# Side-chain changes in a nanobody designed against a CBS-domain protein

Target sequence: MKQTISSLMQRDVCSAGADDTLQTVESKMLARGLTWVPVVDESGAVLGVISSLDLLRFHADGKDAAKVCAWQICTYKPISVPPDASLSDVARLMVEAGIHHVVVMDGSAIKGVVSSLDFVKTFKD

Starting nanobody: QLQLVESGGGLVQAGGSMRLSCAASRNADLPVMGWHRQAPGKQRELVAKIIRRSPSYADSVKGRFTISRDNTKNTVYLQMNSLKVEDTAVYYCAAWERDTRTEYWGQGTQVTVSS

Predicted structure:
Amino acid sequence: MKQTISSLMQRDVCSAGADDTLQTVESKMLARGLTWVPVVDESGAVLGVISSLDLLRFHADGKDAAKVCAWQICTYKPISVPPDASLSDVARLMVEAGIHHVVVMDGSAIKGVVSSLDFVKTFKD
Amino acid sequence: QLQLVESGGGLVQAGGSMRLSCAASRNADLPVMGWHRQAPGKQRELVAKIIRRSPSYADSVKGRFTISRDNTKNTVYLQMNSLKVEDTAVYYCAAWERDTRTEYWGQGTQVTVSS
Repeated sequence: MKQTISSLMQRDVCSAGADDTLQTVESKMLARGLTWVPVVDESGAVLGVISSLDLLRFHADGKDAAKVCAWQICTYKPISVPPDASLSDVARLMVEAGIHHVVVMDGSAIKGVVSSLDFVKTFKD
Repeated sequence: QLQLVESGGGLVQAGGSMRLSCAASRNADLPVMGWHRQAPGKQRELVAKIIRRSPSYADSVKGRFTISRDNTKNTVYLQMNSLKVEDTAVYYCAAWERDTRTEYWGQGTQVTVSS
């Protein structure tokens, strides 16, 4: 009942740089088995996110992934929650927004990421 | 339908300074704005860009050029100091509009650095 999202979140966050090519972003995602990744600037501040669906849309347009950078396709203003957000509030937010990932932030600092699978894992035990 | 209007170009002596400005014709969400340049016979190259409030620069201009923006006016600036003859080019403003996922370009302004 008093559990917060910080108890569930993945603290080892794999991110893409804003100037990474989409080819590089794809390689990172494939190597880690990820379906989305935060995009950060040189200071580590979160600019946006890239999902597998974003990459699918990009390739449907026929553009060259080696010539496009993450900042050109990322979704800006990703949905985020503070570390002390309740599990139920975050779950409701994700369902209502139709999203599978949220960024956990304390001010401008990224603290972790949460997927819908992270919630599902709590039920297998 | 979004127009970018550059101003501030012209002739300057080597070692001098110049400031370029670029304003968007309407209020739009422009997370990325920047400056490119094209010298005669060369490919257009990125000079500087600013993503929200995070600037970045080409190596050839680091320490000499500063990009900034005024979010209330959708205006981006390029302060160019310690200008060199090699900086001579047409400078183009560019902006990325979030809602349309469209990159817009200005008409360009000539910067000429004389020795």

The target was a putative signal-transduction protein with CBS domains from Burkholderiales. Its site comprised helical Trp71, Gln72 and Ile73, strand residue Leu47, and loop residues Ala18, Asp19, Asp41, Tyr76 and Lys77. All structures and effects on binding were computed, and none was tested experimentally.

Residues were numbered sequentially along each chain, without an antibody numbering scheme. The starting nanobody, which could not be placed reliably on the target, served as the first running best.

## 1. E103M

This mutation replaced CDR3 Glu103, whose contacts were undefined. The modelled interaction was essentially unchanged, and the starting design was retained. Met103 lay against target Trp71, but that contact brought no evident advantage.

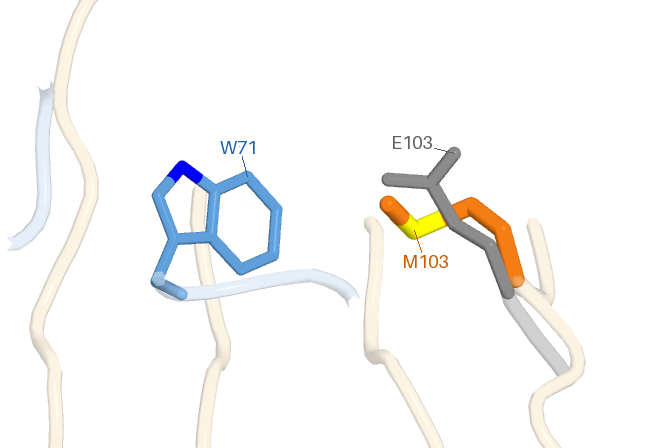
E103M is shown near target Trp71, with the old side chain gray, the new one orange and the target residue blue. Here and below, any dashes link polar atoms that lie close in one sampled model; the text counts only contacts that most of the models share.

## 2. V32M, K49N and R101N

One residue changed in each CDR, none with an assignable partner. The variant was inferior by the score and was discarded. Its placement remained uncertain, leaving no structural explanation.

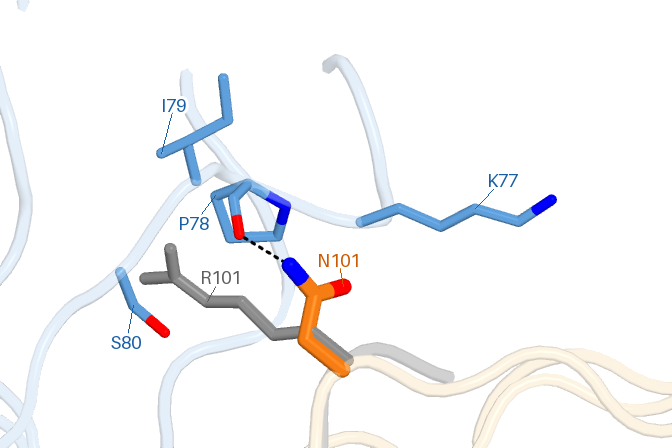
R101N is shown with target Lys77, Pro78, Ile79 and Ser80, the old binder overlaid on the new pose.

## 3. S56E

CDR2 Ser56, also without known contacts, became a negatively charged glutamate. The modelled interaction weakened, so serine stayed. No dependable binding geometry emerged to show why.

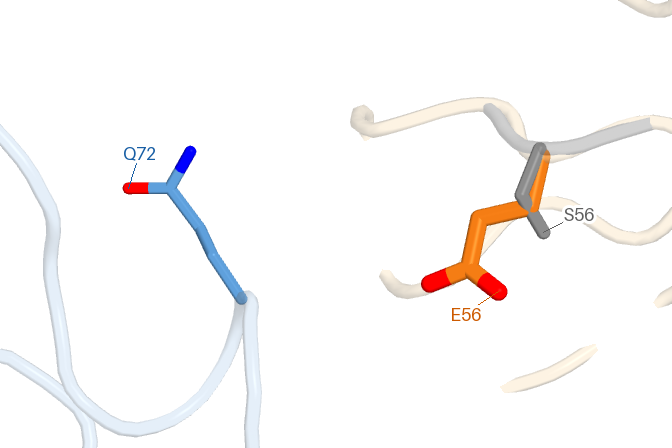
S56E is shown beside target Gln72, the old binder overlaid on the new pose.

## 4. V32T, R52W and S56E

Glutamate at position 56 was combined with a polar replacement for Val32 and an aromatic one for Arg52, all at binder positions with unresolved contacts. The combination scored as inferior and was dropped. It too lacked a reliable placement, and the mutations' effects could not be separated.

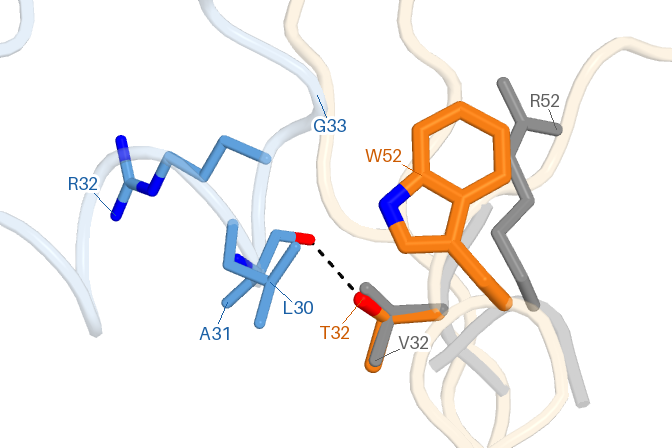
R52W and V32T are shown with target Leu30 to Gly33, the old binder overlaid on the new pose.

## 5. R98K

CDR3 Arg98, whose partners were unknown, became lysine, preserving the positive charge. The modelled interaction grew stronger, making this the running best. The nanobody now had a defined position, although Lys98 made no persistent target contact that could explain the gain.

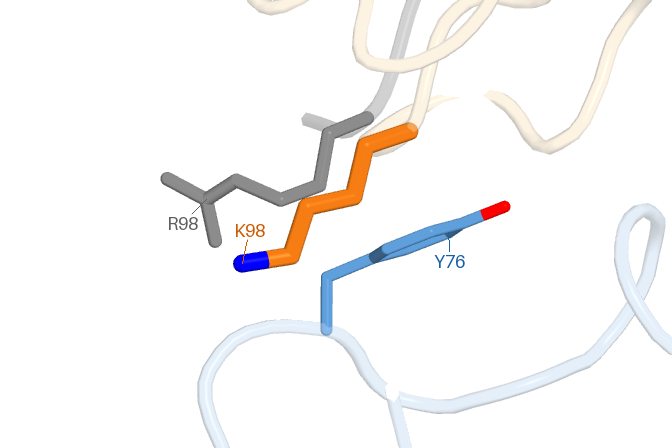
R98K is shown near target Tyr76.

## 6. P31L, K49Y and R101I

Before these mutations, binder Pro31 rested on target Tyr76, while binder Lys49 formed a salt bridge with target Asp19 and contacted Trp71. Binder Arg101 lay near the similarly charged target Arg57. The variant was far inferior by the score and was rejected. It could no longer be placed reliably. Losing the salt bridge and proline packing may have outweighed any relief of charge repulsion, though no mutation was isolated here.

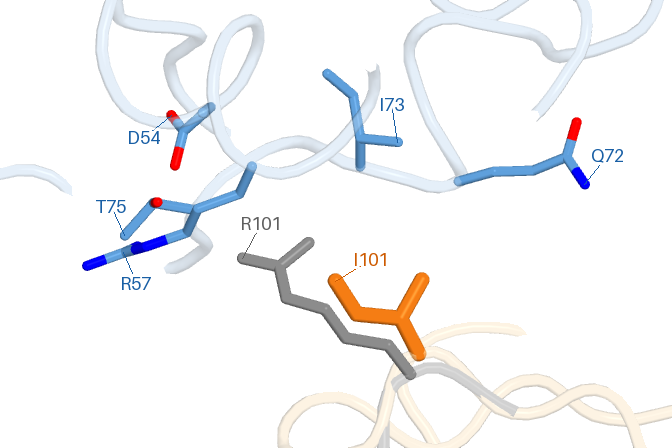
R101I is overlaid on the earlier design's pose, with target Asp54, Arg57, Gln72, Ile73 and Thr75.

## 7. S54N

Asparagine replaced CDR2 Ser54, which sat against target Asp41 and hydrogen-bonded to it. A weaker modelled interaction followed, and serine was kept. The variant's placement was uncertain, but the longer amide plausibly fitted the carboxylate less well than a compact hydroxyl.

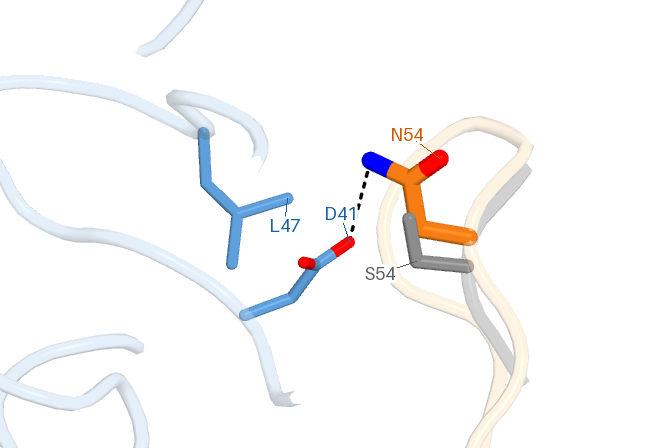
S54N is shown with target Asp41 and Leu47.

## 8. I51L

CDR2 Ile51, nestled among target Leu47, Trp71 and Tyr76, became its isomer leucine. The modelled interaction weakened sharply, and the mutation was discarded. No trustworthy pose remained. Because both residues are similarly hydrophobic, the result suggested that this patch depended on where the side chain branched.

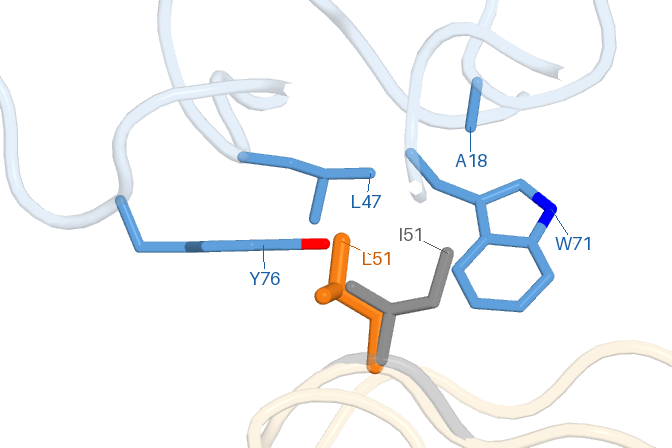
I51L is overlaid on the earlier design's pose, with target Ala18, Leu47, Trp71 and Tyr76.

## 9. R52L

Leucine replaced CDR2 Arg52, which lay against target Lys77. The modelled interaction became much stronger, and the variant became the running best. Leu52 retained that contact and also reached target Leu47 and Tyr76. It probably extended the hydrophobic patch around binder Ile51 while removing a positive charge from beside the target lysine.

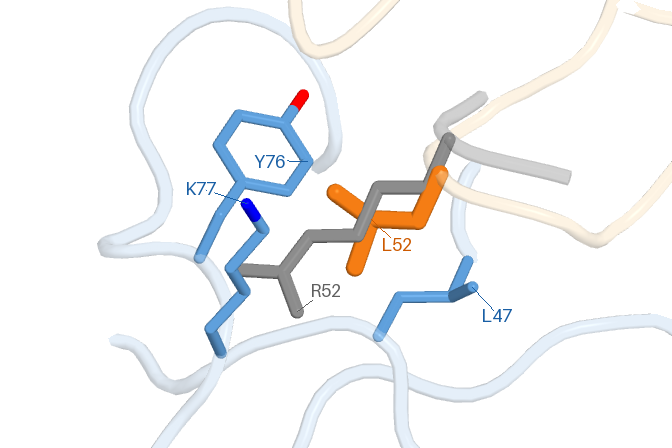
R52L is shown with target Leu47, Tyr76 and Lys77.

## 10. K98W

Binder Lys98, still without a stable partner, was exchanged for tryptophan. The score was about level, so lysine remained. Trp98 lay across target Cys74, Thr75 and Tyr76, illustrating that added contact need not improve predicted binding.

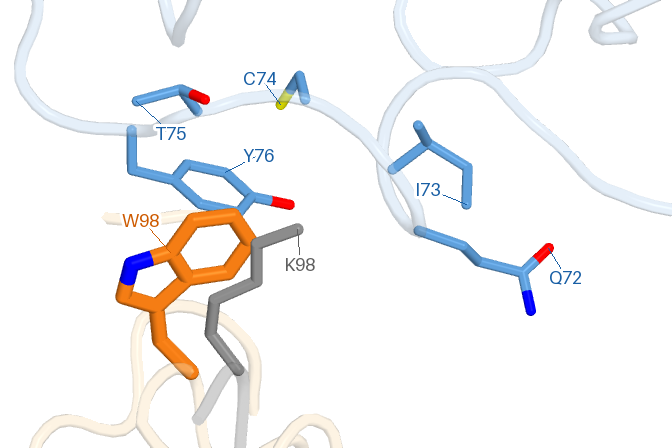
K98W is shown with target Gln72 to Tyr76.

## 11. L52F, S54T and K98G

These mutations altered binder Leu52, which touched target Leu47, Tyr76 and Lys77; binder Ser54, bonded to target Asp41; and the unengaged binder Lys98. The variant proved inferior by the score and was set aside. Phe52 and Thr54 kept their predecessors' contacts, Gly98 stayed unengaged, and binder Asp29 gained a salt bridge with target Lys77. These contacts did not explain the decline, although extra CDR2 bulk or a more flexible CDR3 might have contributed.

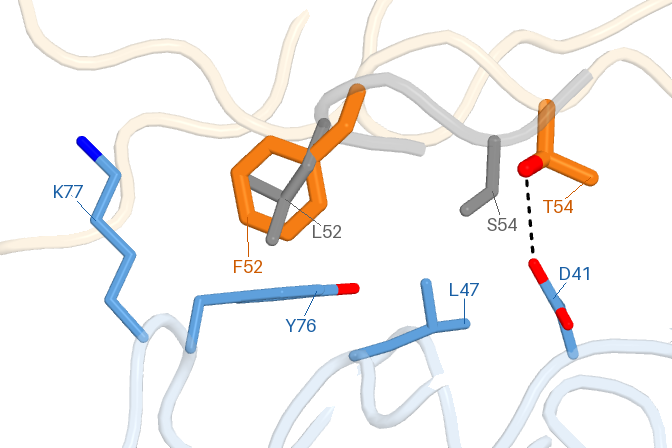
L52F and S54T are shown with target Asp41, Leu47, Tyr76 and Lys77.

## 12. P31L

CDR1 Pro31, resting on target Tyr76, was now changed to leucine alone. This weakened the modelled interaction, and proline was retained. Leu31 still met Tyr76, but binder Leu52 lost contact with target Leu47. Proline's rigid ring may therefore have supported the packing of the neighbouring loop.

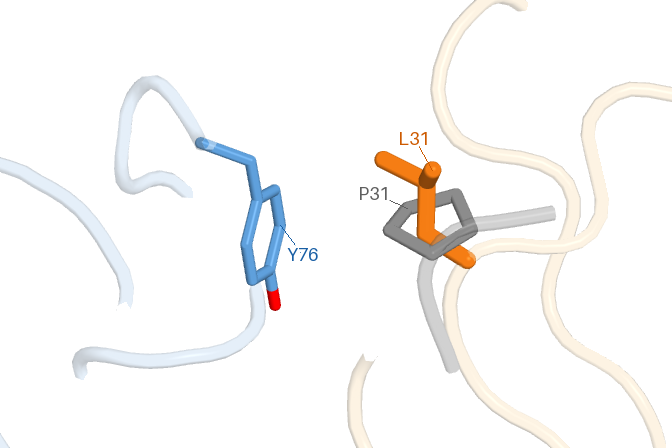
P31L is shown beside target Tyr76.

## 13. P31Y, W96T and K98F

In the running best, binder Pro31 contacted target Tyr76, CDR3 Trp96 covered target Trp71 and Gln72, and binder Lys98 had no regular partner. Replacing all three made the modelled interaction far weaker, and none was kept. Tyr31 made no lasting contact, and Thr96 only grazed Trp71. Phe98 reached target Tyr76 and Lys77, while binder Arg101 gained packing with target Ile73 and a hydrogen bond to the Cys74 backbone. These additions apparently could not offset the packing lost at positions 31 and 96, whose separate costs were unresolved.

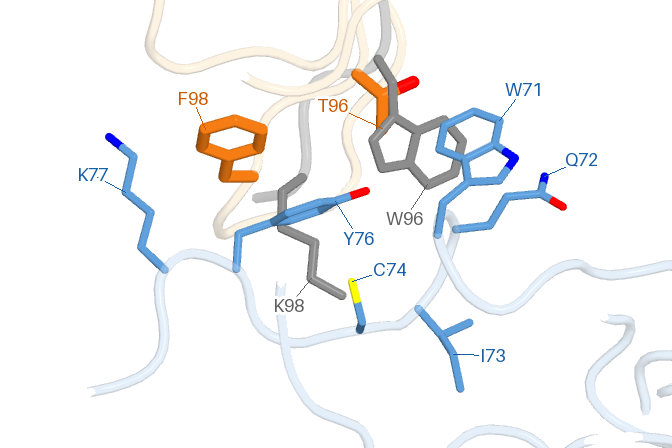
K98F and W96T are shown with target Trp71, Gln72, Tyr76 and Lys77.

## 14. E103M

Methionine again replaced binder Glu103, which had no consistent target contact in the design carrying R98K and R52L. The variant was superior by the score and became the running best. Met103 settled against target Trp71, where its flexible, sulfur-containing side chain probably suited the indole ring. Its neutrality in variant 1 suggested that the benefit depended on the surrounding interface.

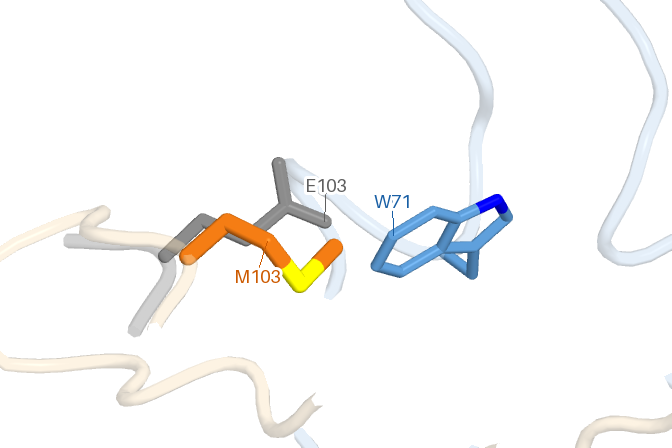
E103M is shown beside target Trp71.

## 15. S56T

Binder Ser56, which did not engage the target consistently, became threonine. The modelled interaction was practically unaltered, and the running best stood. Thr56 merely brushed target Asp19, consistent with a peripheral position.

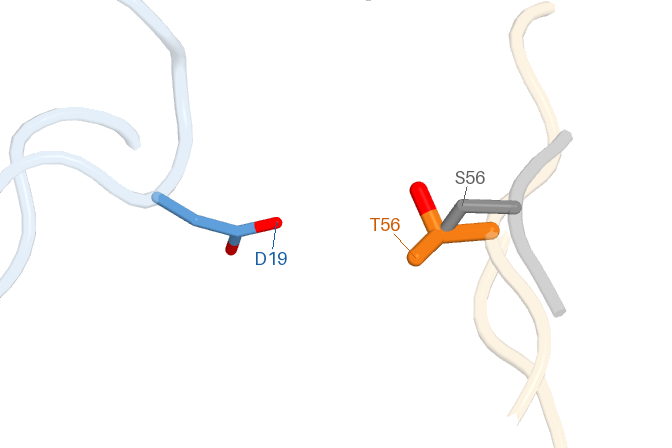
S56T is shown near target Asp19.

## 16. R53D, S56T and K98S

S56T was combined with a charge reversal at CDR2 Arg53 and a shortening of CDR3 Lys98. Neither Arg53 nor Ser56 had a stable partner, while Lys98 now skimmed target Gln72, Ile73, Cys74 and Tyr76. The modelled interaction strengthened, and all three mutations were carried forward.

Ser98 rested against target Tyr76, Thr56 lightly touched target Asp19, and Asp53 remained unengaged. Binder Arg101 lost a salt bridge with target Asp61. Since S56T alone had been neutral, the gain may have involved serine's fit or the reduced positive charge, but neither was isolated.

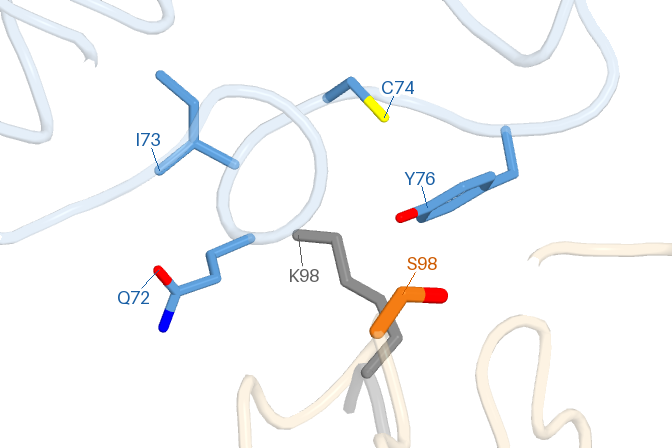
K98S is shown with target Gln72, Ile73, Cys74 and Tyr76.

## The resulting design and the target's preferences

Variant 16 was the overall best: QLQLVESGGGLVQAGGSMRLSCAASRNADLPVMGWHRQAPGKQRELVAKIILDSPTYADSVKGRFTISRDNTKNTVYLQMNSLKVEDTAVYYCAAWESDTRTMYWGQGTQVTVSS

It differed from the start by R52L, R53D, S56T, R98S and E103M. It was far superior to that design by the score, and its interface was predicted with confidence.

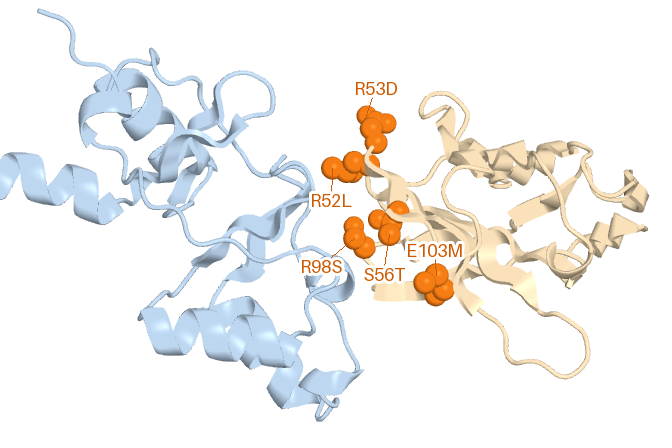
The whole final complex is shown with the target pale blue, the binder pale orange and side chains differing from the start as orange spheres.

The predictions favored well-fitted nonpolar side chains over target Leu47, Trp71 and Tyr76. Binder Ile51 spanned all three, and Leu52 extended the packing to target Lys77. Binder Val32, Trp96 and Met103 gathered around target Trp71, while binder Pro31 and Ser98 met target Tyr76. The target's acidic residues had complementary partners: the positive charge of binder Lys49 for Asp19, and the small hydroxyl of binder Ser54 for Asp41.

Single mutations in the models argued against leucine at binder positions 31 and 51, arginine at 52, asparagine at 54 and, in the starting design, glutamate at 56. Replacing Lys49 or Trp96 was also disfavored, though only tested in combinations, and aromatic bulk at 98 brought no predicted gain. Overall, the predictions favored preserving side-chain shape at the aromatic patch and the polar pairs beside it over simply adding contacts.